# Reading a nanobody interface on a HicB family antitoxin

The surface this nanobody covers is mostly helical, with hydrophobic side chains lying among several glutamates and a short stretch of loop and strand alongside. It belongs to a bacterial HicB family antitoxin from a type II toxin-antitoxin system.

Target sequence: MSHAPDEPEAIRDLAYYEAVPYLLVIESVERGGEWLRRAEYPELAGCAAEAHSAVEAMEKLEQERLRLLRQLWDRGAPIPVPRPPLSSAVAR

Starting nanobody: QVQLVESGGGSVQAGGSLRLSCAASGSNFRPGIMGWYRQAPGKQRELVAAILSSGFTVYADFVKGRFTISRDNAKNTVYLQMNSLKPEDTAVYYCKALILPYSSGSDAETYWGQGTQVTVSS

Co-folded model of the target and the binder:
């Protein structure tokens, strides 16, 4: 059995998950004869929003992301962390 | 209560630079997307740039690489570095932030700064 890490693991609070760089997908969709922008985090099931502009859709998506993360956190449910960003792990 | 405090506006000659700052202050809040909008007299307010907490950025087409949005998440502050300014950039620049509520029973709210005047003379 491997020992627990000697280094304390980072405390995973809500802010930790808010910093995860989930993959953002933005696309155009047609609803009832008008075009909308749809923004989605596919790595967070059901996390999507639509609006008439990309930024408005992203604003709604940010609300949905934070709402979903809070729900999962409060329930003790698993929150996906697909992979870390490359920025601090890049050698040289 | 969250407050957006803007700074960095002013007057410059064409070709000059300005750096706008907007700090979100208050207790127990998490800003999501933050951004800059501008409004010239007689025109509608329009997006300049926006940035997610992840660092993903969106720029209006007219920016054409002249402006750079950035943020410092530890300080809840967004910046707009404006280079190669033109007289057509003259406007009131507004900070906008989407603020996470303290409870899951409330929706996030959009806050606007008071606006800061940018004037570019030829």

Numbering is sequential along each chain and follows no antibody scheme. All structures and binding changes here are computed, not measured.

At the start, the binder's framework residue L47 and CDR2 residues A50, L52, F56 and V58 cover a hydrophobic patch formed by target L24, V55 and M58. Binder R30 and K96 form salt bridges with target E18 and E59, respectively.

## Design 1: G to L at position 32, S to N at position 54

The computed result for this pair is tighter binding. In CDR1, G32 only grazes target E62, whereas leucine has a side chain to rest against it. In CDR2, position 54 trades a light touch on target P21 for light touches on target Y22 and L24.

Elsewhere, the backbone of binder A108 gains a hydrogen bond to target Q63, and binder L98 leaves target E59. The leucine's packing may help, but neither substitution is tested alone. Both are carried forward.

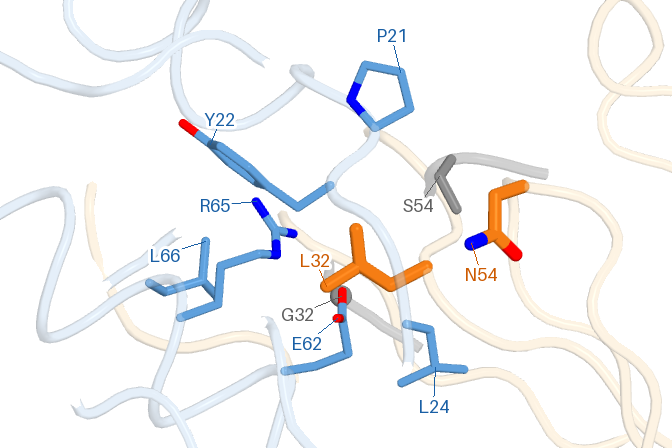
G to L at position 32 and S to N at position 54, with old side chains gray, new ones orange, and target residues including P21, Y22, L24 and E62 blue. These views use one predicted model apiece and draw its polar contacts as dashes; the text follows the consensus of the predictions, so the two can differ.

## Design 2: R to E at position 30, A to E at position 108

Binding-wise, this variant is predicted to be severely impaired. In the best design so far, R30 in CDR1 lies against target A19, and A108 in CDR3 bonds to target Q63. The variant cannot be placed reliably, so repulsion between the added glutamates and this acidic surface is only an inference.

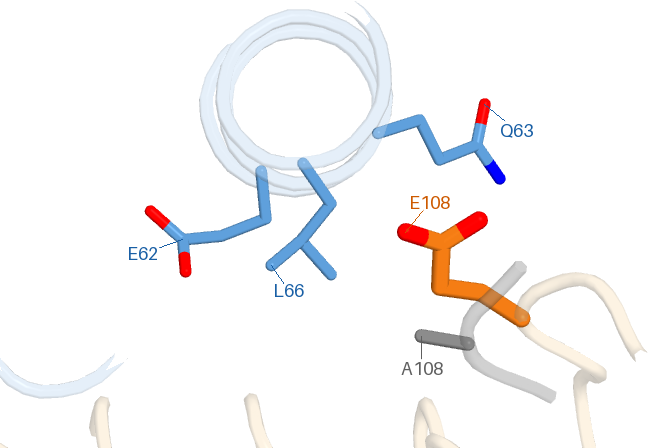
A to E at position 108, with target E62, Q63 and L66.

## Design 3: L to D at position 32, I to P at position 33

This mutant's modelled binding is greatly diminished. Aspartate puts a negative charge beside target E62, where leucine provides packing. Next door in CDR1, I33 touches target M58, E59 and E62, and proline loses the methionine. The binder shifts and its hydrogen bond to target Q63 disappears. Repulsion and lost hydrophobic contact plausibly both contribute.

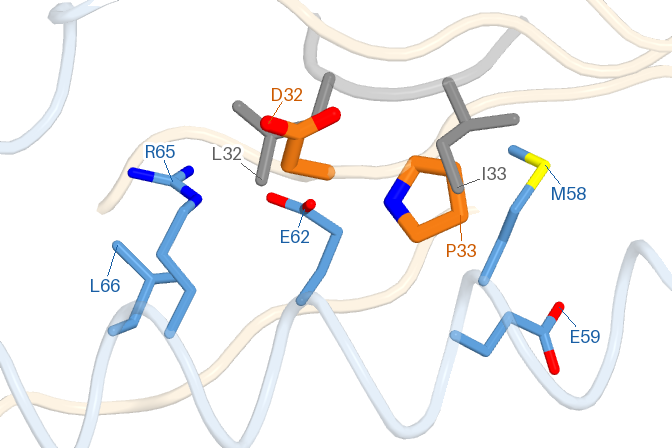
L to D at position 32 and I to P at position 33, with target M58, E59 and E62.

## Design 4: R to M at position 30, I to F at position 33

Introduce these and you get a steep decline in predicted binding. M30 gives up the arginine's contact with target A19. F33 keeps target M58 and E59, but reaches target V55 in place of E62. The ring may fit less well than a branched side chain, though losing the arginine could matter too.

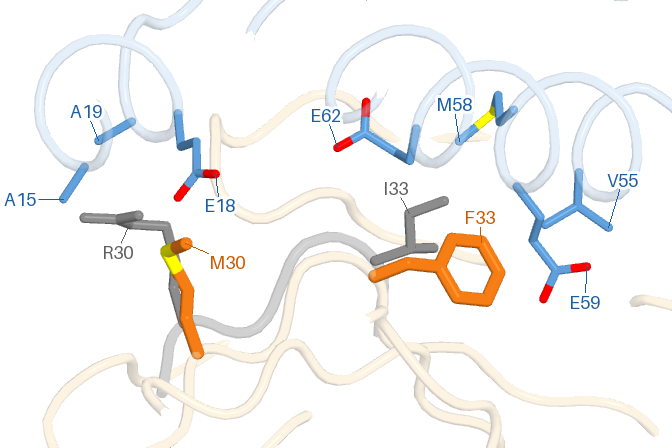
R to M at position 30 and I to F at position 33, with target A19, V55, M58, E59 and E62.

## Design 5: V to F at position 58, L to I at position 98

With these installed, the nanobody is expected to be a far inferior binder. V58 in CDR2 sits against target A54, V55 and M58, and L98 in CDR3 against target E62. No dependable arrangement emerges for the variant. Phenylalanine may overfill the valine's space, or isoleucine may branch in the wrong place.

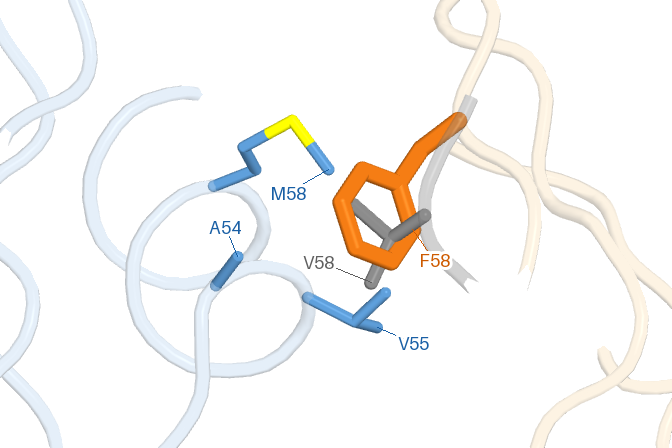
V to F at position 58, with target A54, V55 and M58.

## Design 6: F to I at position 56, A to V at position 108

Adding these should make binding much weaker. The F56 ring in CDR2 spans target L24, I26 and M58, while isoleucine reaches only the leucine. V108 touches target Q63 but lacks the backbone hydrogen bond. Binder L98 regains target E59, apparently too little to offset those losses.

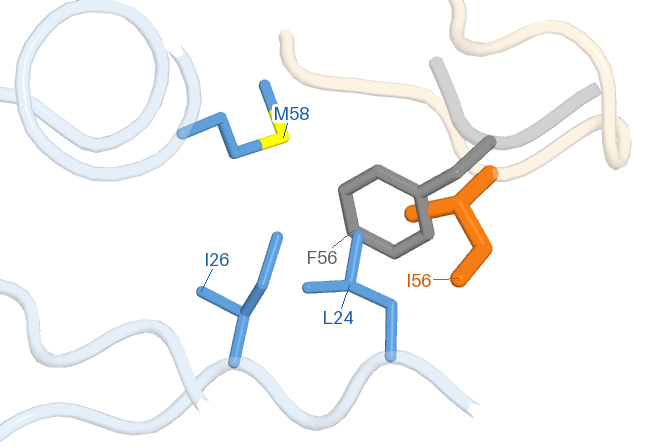
F to I at position 56, with target L24, I26 and M58.

## Design 7: F to R at position 56, A to Q at position 108

The computation gives much weaker binding here. The variant has no trustworthy placement, so its contacts are unknown. Arginine would put a charge where phenylalanine covers a hydrophobic patch, and glutamine would add bulk where the binder's backbone meets target Q63. Either could be costly.

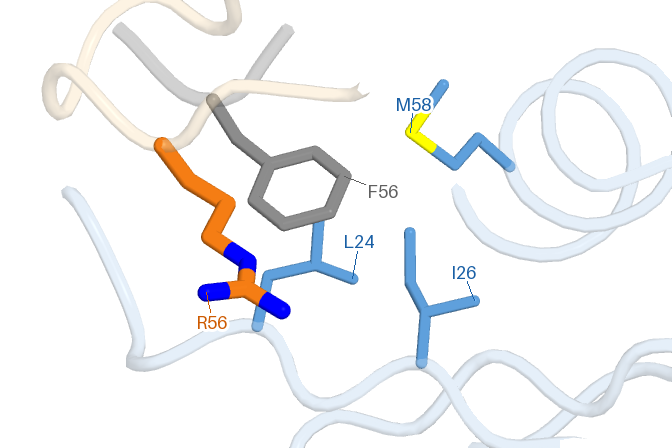
F to R at position 56, with target L24, I26 and M58.

## Design 8: D to E at position 107, A to P at position 108

In terms of predicted binding, this variant is essentially unchanged. In CDR3, the longer E107 turns a glancing contact with target R70 into a salt bridge. P108 loses the hydrogen bond to target Q63 but rests on target L66, and binder L98 regains target E59. Gains and losses may cancel, and design 1 remains the best design so far.

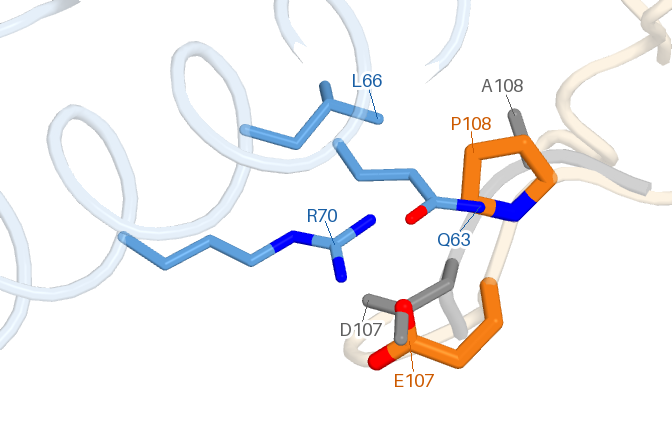
D to E at position 107 and A to P at position 108, with target Q63, L66 and R70.

## Design 9: L to Y at position 32, L to N at position 98

For this mutant, computed binding is sharply diminished. Both leucines lean on target E62, and the variant yields no reliable complex. A glutamate has a nonpolar stem, which leucine may cover better than a bulky tyrosine or a short, polar asparagine.

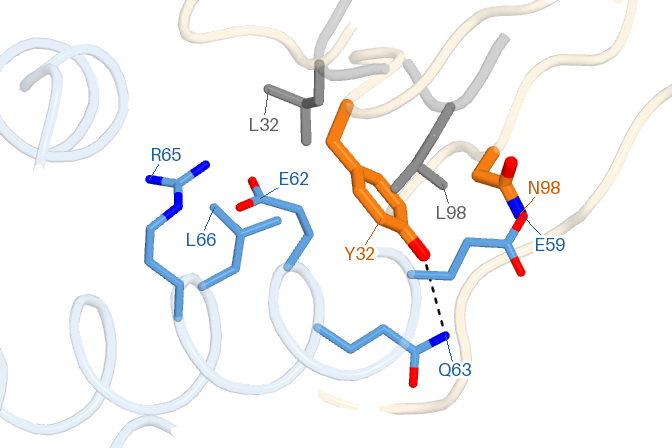
L to Y at position 32 and L to N at position 98, with target E59, E62 and Q63.

## Design 10: F to I at position 29

Make this substitution and you get an improvement in predicted binding. Neither side chain at this CDR1 position touches the target consistently, so the contacts do not explain the gain. I29 is carried forward in the best design so far.

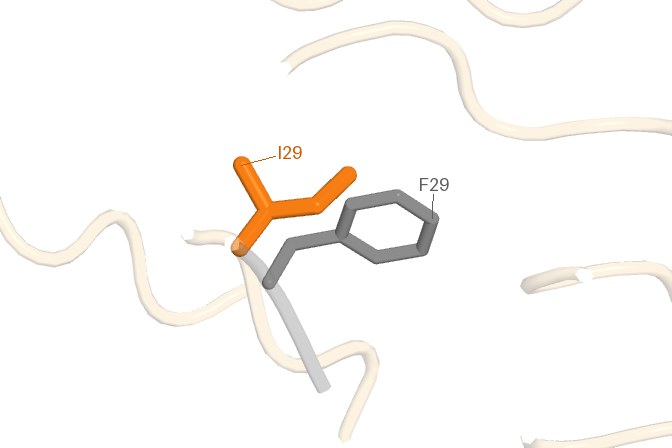
F to I at position 29, with no target residue near enough to draw.

## Design 11: L to Y at position 100

With tyrosine installed, the nanobody is modelled as an inferior binder. L100 in CDR3 rests on target L66. Tyrosine keeps that contact and adds hydrogen bonds to target E18 and R70, while binder L52 moves from target E62 to M58. The new bonds may not repay the cost of stripping water from charged groups, so leucine stays.

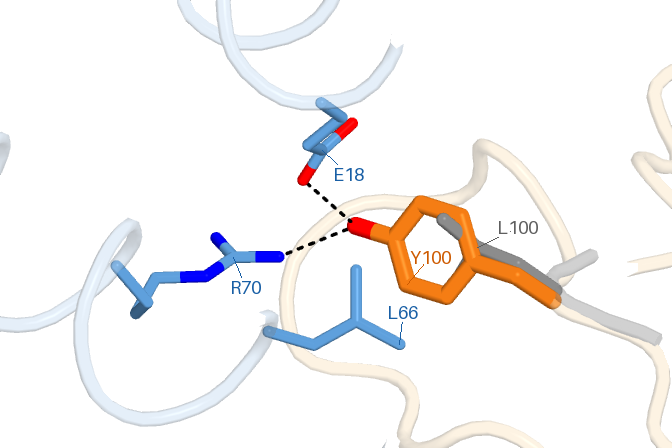
L to Y at position 100, with target E18, L66 and R70.

## Design 12: K to L at position 96, L to V at position 100

Adding this CDR3 pair should weaken binding greatly. The variant's position on the target is uncertain, but leucine cannot reproduce the salt bridge from K96 to target E59, and the shorter valine may fall short of target L66.

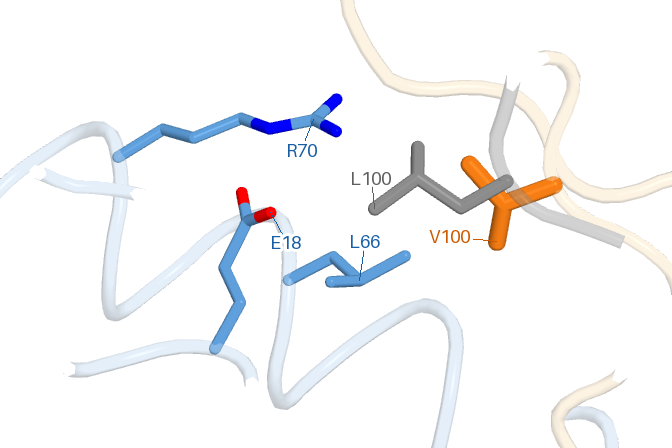
L to V at position 100, with target E18, L66 and R70.

## Design 13: L to Y at position 52, K to Y at position 96

Computed binding for these tyrosines is far weaker, with no credible bound arrangement. The salt bridge to target E59 is again removed, and a large ring replaces the CDR2 leucine that touches target E62. Lost charge pairing and crowding are both plausible causes.

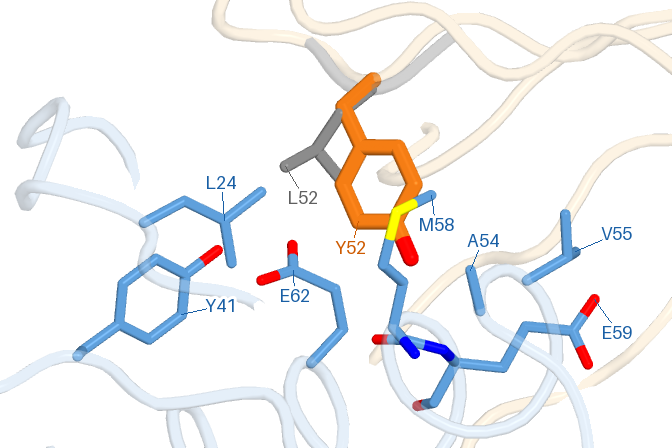
L to Y at position 52, laid onto the earlier design's pose, with target L24, Y41, M58 and E62.

## Design 14: A to H at position 108

Binding-wise, the histidine variant is predicted to be badly impaired, and it cannot be positioned with confidence. This isolates position 108, where alanine's backbone bonds to target Q63. Glutamate, valine and glutamine here also accompany large losses, while the proline design holds level, suggesting that only compact residues fit.

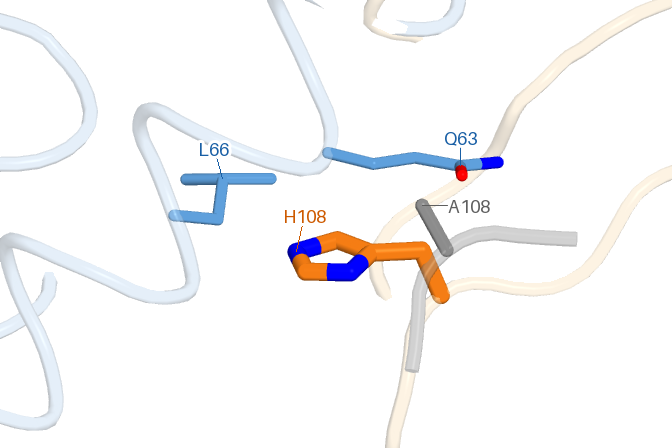
A to H at position 108, with target Q63 and L66.

## Design 15: Y to F at position 102

This mutant's modelled binding is roughly preserved. Without its hydroxyl, the CDR3 ring loses steady contact with target A15. Meanwhile, binder R30 gains a salt bridge to target E18, and the backbone of binder G105 bonds to target R70. These may compensate, and the substitution is not kept.

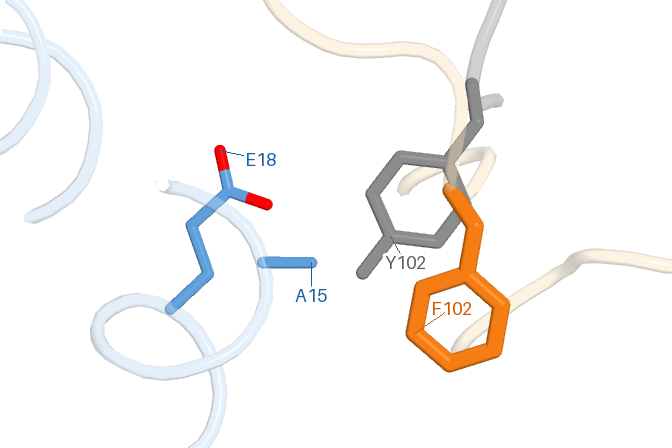
Y to F at position 102, with target A15 and E18.

## Design 16: L to N at position 52, D to E at position 107

Introduce these and predicted binding improves. N52 gives up the leucine's contact with target E62 and only brushes target L24 and M58. D107 has a salt bridge to target R70 in design 10, whereas E107 has no steady partner. Binder V58 also loses target M58.

The visible gain is a hydrogen bond from binder N54 to the backbone of target Y22. Perhaps N52 lets CDR2 settle differently, though the credit cannot be divided between the substitutions. Both are carried forward.

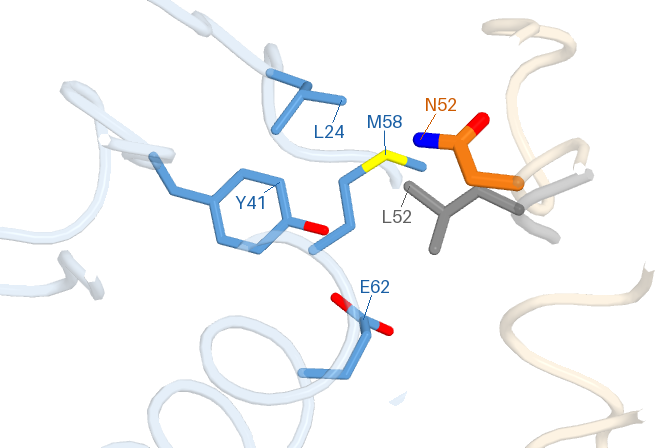
L to N at position 52, with target L24, Y41, M58 and E62.

## Design 17: I to P at position 33, T to A at position 57

With these in place, expect a far inferior binder, for which no convincing complex is predicted. I33 touches target M58, E59 and E62, whereas T57 in CDR2 has no lasting target contact. Proline, which also features in design 3, is the likelier culprit, although threonine could be supporting the fold.

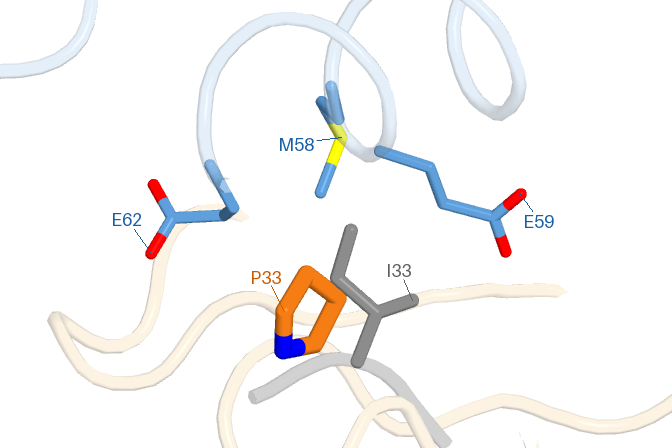
I to P at position 33, with target M58, E59 and E62.

## What this target wants from a binder

The overall best is design 16, with far better predicted binding than the start and a confidently modelled interface. It carries F to I at position 29, G to L at position 32, L to N at position 52, S to N at position 54 and D to E at position 107.

Final sequence: QVQLVESGGGSVQAGGSLRLSCAASGSNIRPLIMGWYRQAPGKQRELVAAINSNGFTVYADFVKGRFTISRDNAKNTVYLQMNSLKPEDTAVYYCKALILPYSSGSEAETYWGQGTQVTVSS

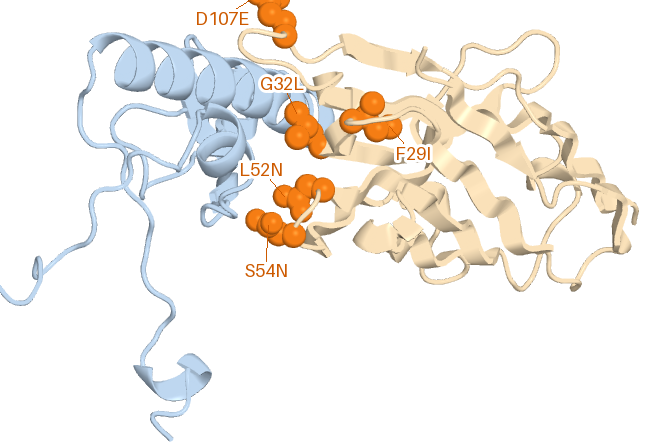
The final complex, with the target pale blue, the binder pale orange and side chains that differ from the start as orange spheres.

The predictions favor hydrophobic coverage with closely matched sizes. That means aromatic F56 over target L24, I26 and M58, and aliphatic L47, A50 and V58 around target V55. Branched L32, I33, L98 and L100 follow the target helix from M58 to L66.

They also favor specific polar contacts: positive K96 opposite target E59, N54 bonding to the backbone of target Y22, and a compact residue at binder position 108 beside target Q63. Much of this evidence comes from paired substitutions, so individual roles remain inferences.

The predictions argue against adding negative charge near the target's glutamates, placing proline at binder position 33, or putting larger rings where aliphatic residues already fit. Extra hydrogen bonds and salt bridges do not by themselves ensure tighter predicted binding.